A helical minibinder on a nuclease domain from Fusibacter

The surface covered by the binder is a patch of loops, strands and helix edges, with exposed hydrophobic side chains flanked by acidic and basic groups. It belongs to the Phage-Barnase-EndoU-ColicinE5/D-RelE like nuclease 3 domain-containing protein of Fusibacter sp. 3D3. Nothing here is measured: structures and binding effects alike are computational predictions.

Target sequence: MNTVIDRLKSGESKVILGRVPLPIVKKFQLEDLDDEIIMWKDRLEYIEKHREEYSSHEDYLLNIRSIPDIVNNPDYVGINPDGSGIEFVKKINSFSMVAVRISNSGQLIFRSLYPISESKLKNRMNSGRWVSVEDIYDEYDSKKSIDEEVF

Starting binder, 81 residues: DEGLTLEERREAGVERAIIALRLRRQMDRAMLAFEQRNGPPTPADIAAAPEGYHAAAKEQMSPEDYRIHLVEFREAEAENQ

Structure prediction before any mutation:
Amino acid sequence: MNTVIDRLKSGESKVILGRVPLPIVKKFQLEDLDDEIIMWKDRLEYIEKHREEYSSHEDYLLNIRSIPDIVNNPDYVGINPDGSGIEFVKKINSFSMVAVRISNSGQLIFRSLYPISESKLKNRMNSGRWVSVEDIYDEYDSKKSIDEEVF
Amino acid sequence: DEGLTLEERREAGVERAIIALRLRRQMDRAMLAFEQRNGPPTPADIAAAPEGYHAAAKEQMSPEDYRIHLVEFREAEAENQ
């Protein structure tokens, strides 16, 4: 098993987790930022601090291995209310969030992973802090179809 | 409260997010320019930086959106400990 996370564990100082999908870039007007999401090896220790927040060790390990999937194929996405980061949410067994920091130079850097309760998810969706990625993609595809018809 | 559907509330959240991103980028650029001109910021300089961000947010958001922004901002601060 040769996951991106296994490469960090085996000695690489950083890895690319993925890229922010173009429909999300357009939705939140992120064109001025790097689109690659980078994870530095030192973040492995920070993830370990959240281990006991997961229901089991197996759930924790599954979510660690899912980090690339969470950022590449999220179910929900939002912006940290202070504008400093992007929040990617996906249901694995339960919901997990990957927090990505926006650096001063516009780089996207993995910050943390932790589980999300269903009540928090409901609150974030109701307030509009988190939005459905399916809805973002449907909107994007509708606009793309209109553009093709005009030409 | 009775004037906003869930879809309208979701759309308002996206608008708040776009404003927050822009204001944060502006604040970060201002801090870099300050550092280039004056050297490293003191803790007092760092603590004062959000005042301009909040003032700009209040100016750019409706009163209701600004109140929601403040609640969400405080939640984010608590989460980032």
């Amino acid at each position: 098993m040769n996951t991106v996370i296994d490469r960090l564990k085996s000695g690489e100082s950083k890895v690319i987790l993925g890229r922010v999908p173009l429909p999300i870039v357009k939705k939140f007007q992120l064109e001025d930022l790097d689109d690659e999401i980078i994870m530095w090896k030192d973040r492995l220790e920070y993830i370990e601090k959240h281990r006991e927040e997961y229901s089991s060790h197996e759930d924790y390990l599954l979510n660690i291995r899912s980090i690339p999937d969470i950022v590449n194929n999220p179910d929900y996405v939002g912006i940290n209310p202070d504008g400093s980061g992007i929040e990617f949410v996906k249901k694995i067994n339960s919901f997990s969030m990957v927090a990505v920091r926006i650096s001063n130079s516009g780089q996207l850097i993995f910050r943390s992973l932790y589980p999300i309760s269903e009540s928090k998810l409901k609150n974030r969706m109701n307030s509009g802090r988190w939005v459905s990625v399916e809805d973002i993609y449907d909107e994007y595809d509708s606009k793309k179809s209109i553009d093709e018809e005009v030409f | 409260d009775e004037g906003l559907t869930l879809e309208e509330r979701r759309e308002a959240g996206v608008e708040r997010a776009i404003i927050a991103l822009r204001l944060r980028r502006q604040m970060d650029r201002a801090m870099l320019a300050f550092e280039q001109r004056n050297g490293p910021p003191t803790p007092a300089d760092i603590a004062a930086a959000p005042e301009g961000y909040h003032a700009a947010a209040k100016e750019q958001m409706s009163p209701e959106d600004y109140r929601i922004h403040l609640v969400e901002f405080r939640e984010a601060e608590a989460e980032n400990q």

The binder's first helix runs across target Phe28, Leu30, Ile79 and the turn at Asn104. Its third helix meets target Pro81, Asp82, Arg124 and Arg129, and its second contributes Tyr53. Each candidate is built from, and compared with, the best design so far, called the incumbent. Replacements always refer to the binder.

1. With Val14→Ser and Ala20→Ser introduced, predicted affinity holds steady. In the first helix, Ser14 gives up valine's packing against target Lys27, while Ser20 adds a hydrogen bond to the backbone of target Pro81. The changes may cancel, or both may be minor. The starting design remains the incumbent.

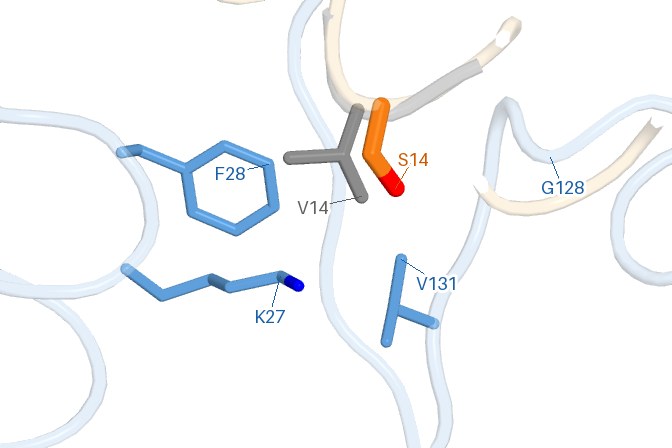
Val14→Ser near target Lys27, Phe28, Gly128 and Val131, with the old side chain gray, the new one orange and target residues blue. Each close-up shows one of several predicted models, with close polar atoms joined by dashes; the description keeps to bonds found in a majority of the models.

2. The Ala17→Gly, Arg67→Ala candidate looks like a predicted improvement. Glycine only grazes target Ile79, where alanine rested, and third-helix position 67 makes no lasting contact either way. Binder Leu21 and Arg25 now reach target Ile102, so removing a methyl group may let the first helix settle differently, though neither replacement is isolated. Both enter the incumbent.

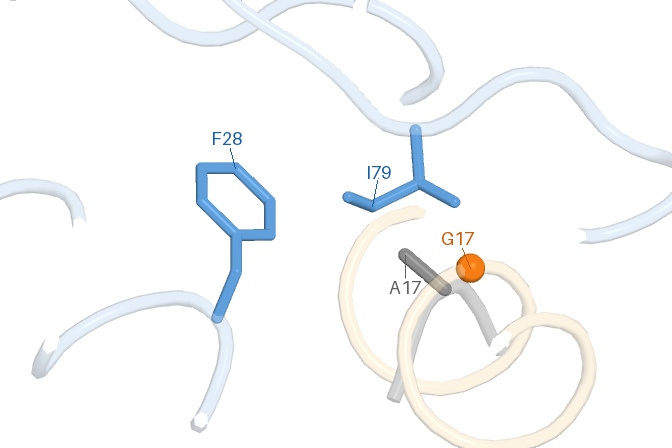
Ala17→Gly beside target Phe28 and Ile79.

3. Carrying Leu21→Tyr and Leu32→Gln, the binder is predicted to bind like the incumbent. Tyr21 keeps target Leu30 and Ile102, trades Ile79 for Leu33 and hydrogen-bonds to Asp32, suggesting room for a ring. Binder position 32 stays marginal. Neither replacement is kept.

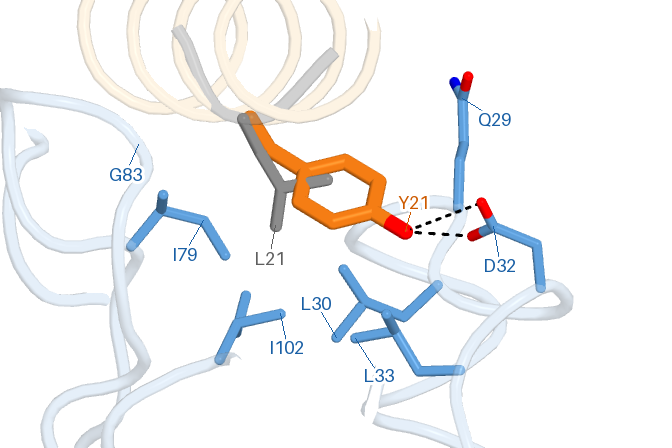
Leu21→Tyr among target Leu30, Asp32, Leu33, Ile79 and Ile102.

4. What Arg10→Lys with Ala47→Arg does to predicted binding is essentially nothing. Arg10 hydrogen-bonds to target Asn126 and the Met125 backbone, whereas lysine merely leans on Asn126, so those bonds appear dispensable. Position 47, in the second helix, does not engage the target. The incumbent stands.

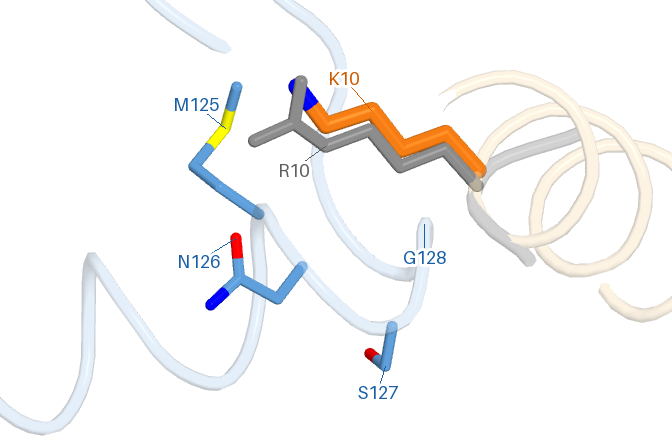
Arg10→Lys beside target Met125, Asn126, Ser127 and Gly128.

5. The short version for Leu6→Pro with Gly17→Ser: no change expected. Pro6 loses leucine's contact with target Asn126. Ser17 settles against target Ile79 as binder Leu21 withdraws from it, so a small side chain seems acceptable here. The pair is set aside.

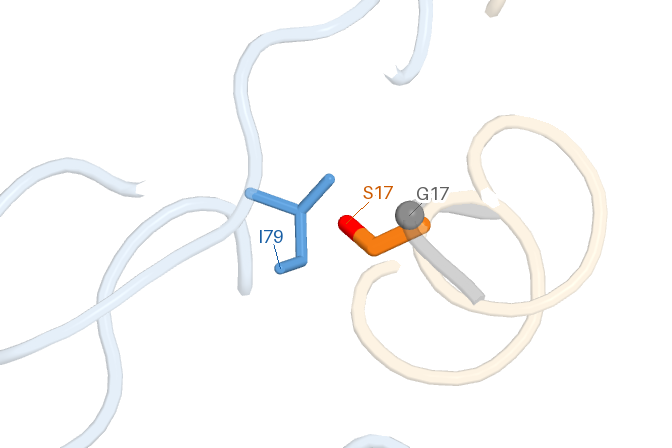
Gly17→Ser next to target Ile79.

6. With Leu21→Phe and Glu79→Asp in place, modelled affinity stays level. Like tyrosine, Phe21 lies against target Leu30, Leu33 and Ile102. In the binder's third helix, the shorter Asp79 keeps the salt bridge to target Arg124, loses that to Arg129 and escapes the like charge of Glu87, perhaps an even exchange. Neither is adopted.

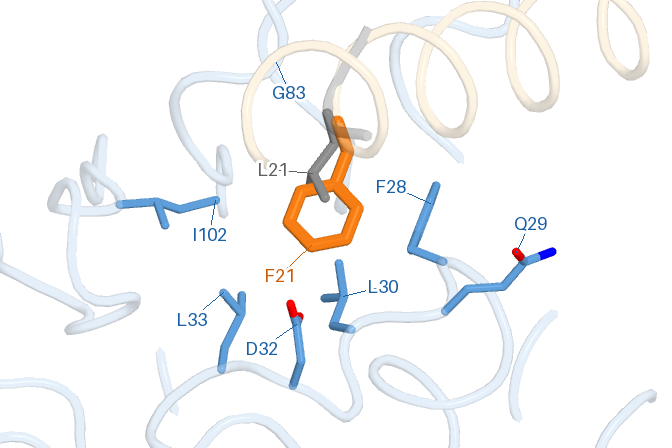
Leu21→Phe among target Phe28, Leu30, Leu33 and Ile102.

7. The Arg24→Asn, Asp28→Tyr candidate looks like a large step backward in predicted binding. Asn24 exchanges arginine's salt bridge with target Asp82 for a backbone hydrogen bond, and Tyr28 presses against target Asn104. Binder Tyr53, Glu72 and Phe73 all lose contacts with the target's Pro81–Asp82 loop, suggesting a wider disturbance that either replacement could cause. The candidate is dropped.

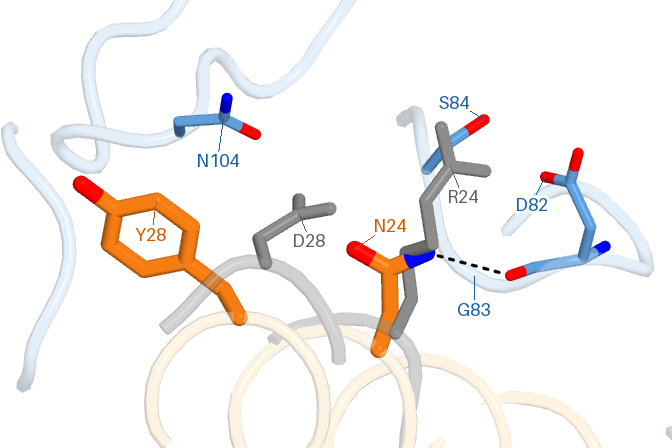
Arg24→Asn and Asp28→Tyr with target Asp82, Gly83, Ser84 and Asn104.

8. Carrying Leu21→His and Asp28→Thr, the binder is expected to bind worse than the incumbent. His21 hydrogen-bonds to target Asp32 as tyrosine does, but unlike leucine, tyrosine and phenylalanine it misses Ile102. The smaller, polar ring may cover this hydrophobic patch poorly, although Thr28, now against target Asn104, could also be responsible. Both are discarded.

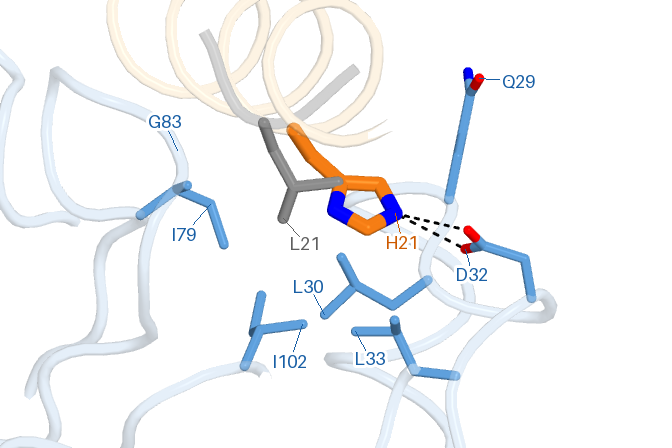
Leu21→His among target Leu30, Asp32, Leu33, Ile79 and Ile102.

9. The predicted effect of Leu32→Phe with Tyr53→Phe is negligible. Without the hydroxyl, Phe53 rests on target Asp82 instead of hydrogen-bonding to its backbone, and binder Arg24 picks up a bond there, possibly compensating. Phe32 makes no lasting contact. The incumbent is unchanged.

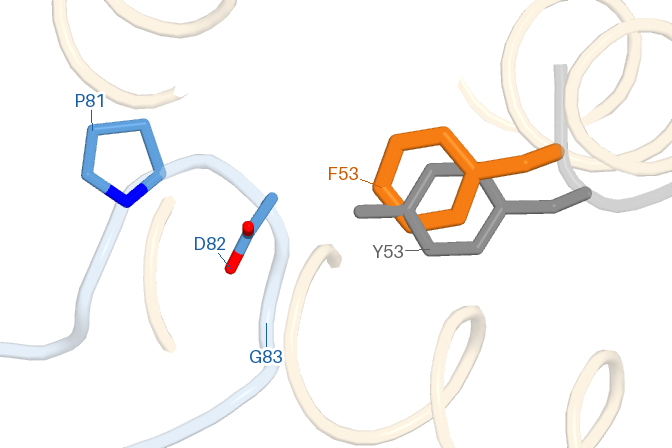
Tyr53→Phe beside target Pro81, Asp82 and Gly83.

10. In short, for Gly17→Leu with Ala49→Gln: much weaker binding expected. Leu17 reaches target Ile79, Pro81 and Arg129, but binder Arg16 loses its hydrogen bond to the backbone of target Ser127. Second-helix position 49 stays off the interface, so the likelier explanation is that leucine wedges into a space suited to glycine, alanine or serine. The pair is rejected.

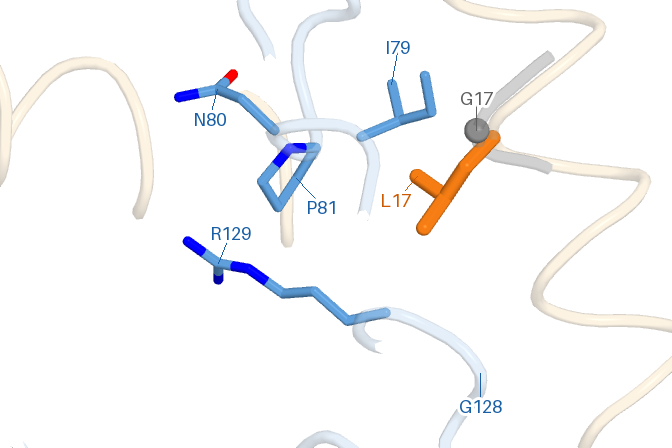
Gly17→Leu against target Ile79, Pro81 and Arg129.

11. With Gly13→Arg and Arg24→Thr introduced, computed affinity is about the same. Arg13 hydrogen-bonds to the backbone of target Ile79 but lies near the like charge of Arg129, which loses its salt bridge to binder Glu79. Thr24 forfeits the salt bridge to target Asp82, yet bonds to its backbone and still covers Gly83 and Ser84. That bridge thus seems replaceable, at least alongside Arg13. Neither replacement is retained.

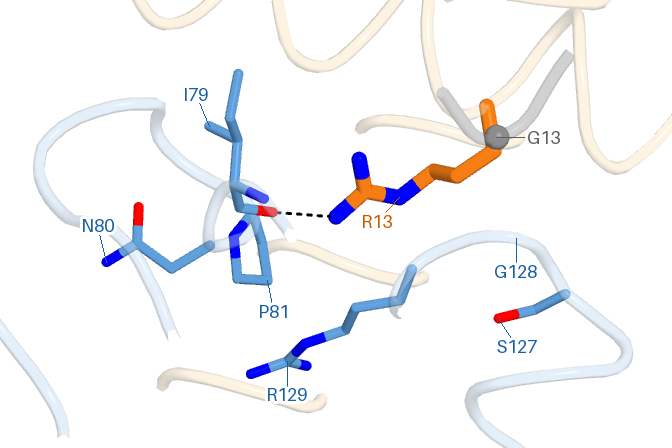
Gly13→Arg near target Ile79, Ser127, Gly128 and Arg129.

12. The Arg22→Gln, Glu75→Tyr candidate looks like a major setback in the prediction. Position 22 only brushes target Gln29 before and after. Tyr75, in the third helix, abandons glutamate's salt bridge to target Arg124, and binder Tyr53 and Glu72 lose contacts with the target's Pro81–Asp82 loop. The missing charge is a plausible but unproven cause. The incumbent stays.

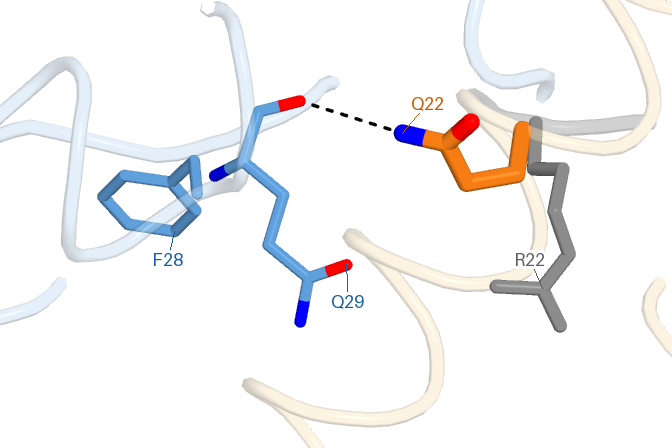
Arg22→Gln near target Phe28 and Gln29.

13. Carrying Arg25→Ser and Arg29→Lys, the binder is predicted to bind less well than the incumbent. Arg25 lays its long chain along target Leu33 and Ile102 and hydrogen-bonds to the backbone of Ser103 and Asn104; serine reaches none of them. Lys29 also loses arginine's salt bridge to target Asp32, so the cost may be shared. Both are dropped.

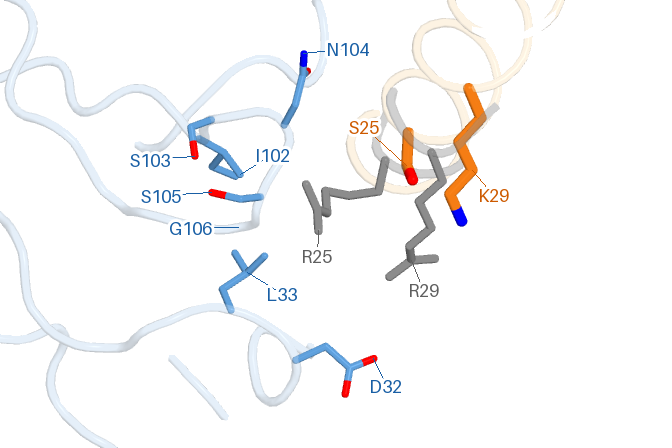
Arg25→Ser and Arg29→Lys facing target Asp32, Leu33, Ile102, Ser103 and Asn104.

14. What Arg25→Tyr with Glu79→Leu does to predicted binding is reduce it sharply. Tyr25 touches target Leu33 and Gly106 but lacks arginine's backbone hydrogen bonds, while Leu79 gives up the salt bridges to target Arg124 and Arg129. Polar anchors vanish from separate helices, and their shares of the loss cannot be distinguished. The candidate goes no further.

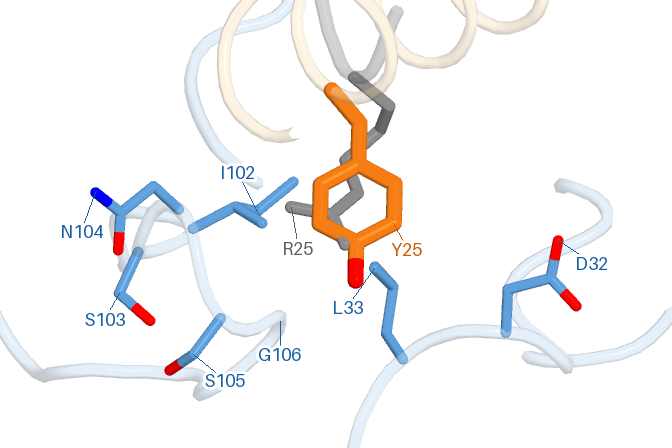
Arg25→Tyr near target Leu33, Ile102, Asn104 and Gly106.

15. The short version for Leu6→Gln with Arg9→Asn: binding expected to be unchanged. Gln6 leaves target Asn126, Asn9 gains a hydrogen bond to that residue's backbone, and binder Arg10 shifts toward target Val131. The start of the first helix again seems permissive. The incumbent holds.

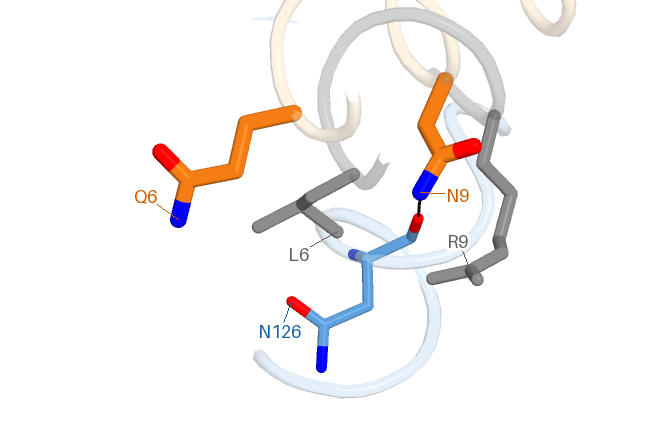
Leu6→Gln and Arg9→Asn around target Asn126.

16. With Phe73→His and Glu79→Asp introduced, predicted affinity stays where it is. His73 lies against target Asp82 as phenylalanine does, and binder Asp79 again pairs with target Arg124 but not Arg129. A shorter acid evidently can serve here. Neither is carried forward.

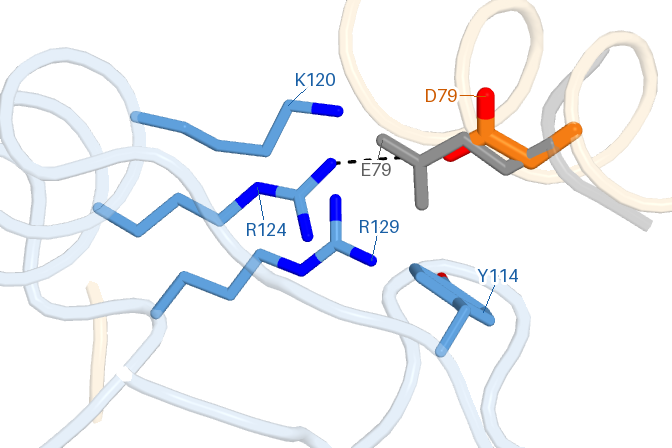
Glu79→Asp near target Tyr114, Lys120, Arg124 and Arg129.

17. The His54→Phe, Glu77→Gln candidate looks like an advance in predicted binding. Third-helix Glu77 has no lasting contact, whereas neutral Gln77 hydrogen-bonds to target Asp82, plausibly because an amide can donate where a carboxylate would be repelled. Binder Arg24 takes over from Tyr53 in bonding to that residue's backbone. Phe54, in the second helix, stays off the target but could contribute indirectly. Both join the incumbent.

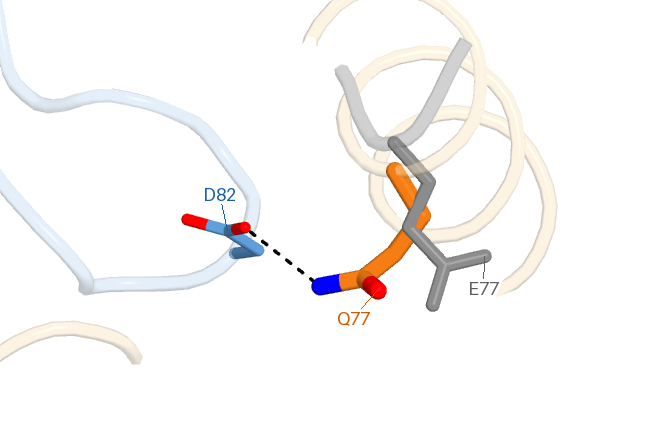
Glu77→Gln beside target Asp82.

The best design overall combines Ala17→Gly, His54→Phe, Arg67→Ala and Glu77→Gln. It is predicted to bind far better than the start, with a confidently modelled interface.

Final sequence: DEGLTLEERREAGVERGIIALRLRRQMDRAMLAFEQRNGPPTPADIAAAPEGYFAAAKEQMSPEDYAIHLVEFREAQAENQ

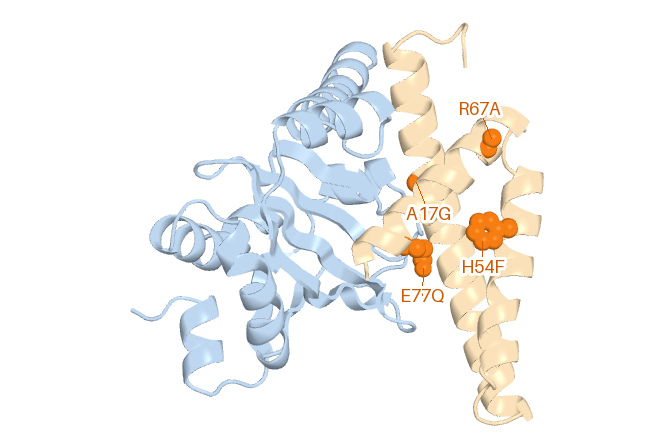
The final complex, with the target pale blue, the binder pale orange and side chains that differ from the start as orange spheres.

Because replacements come in pairs, what this target wants is a matter of inference. Along the first helix, the predictions favor a very small residue at binder position 17, facing target Ile79, and leucine, phenylalanine or tyrosine at 21, reaching target Ile102. They favor arginine at binder position 25, for its length and its hydrogen bonding to the backbone around target Ser103. The target's Pro81–Asp82 loop is best served by donors such as binder Arg24 and Gln77, with binder Glu72, Phe73 and Ala76 lying against it. Acids at binder positions 75 and 79 suit the basic patch around target Arg124, although the Glu75 bridge is not evident in the final model.

Binder positions 6, 9, 10, 14 and 32 appear forgiving. The predictions argue against bulk at 17, against giving up arginine at 25 and against hydrophobic substitutes for the acids at 75 and 79. More tentatively, they disfavor histidine at 21, asparagine at 24, and tyrosine or threonine at 28.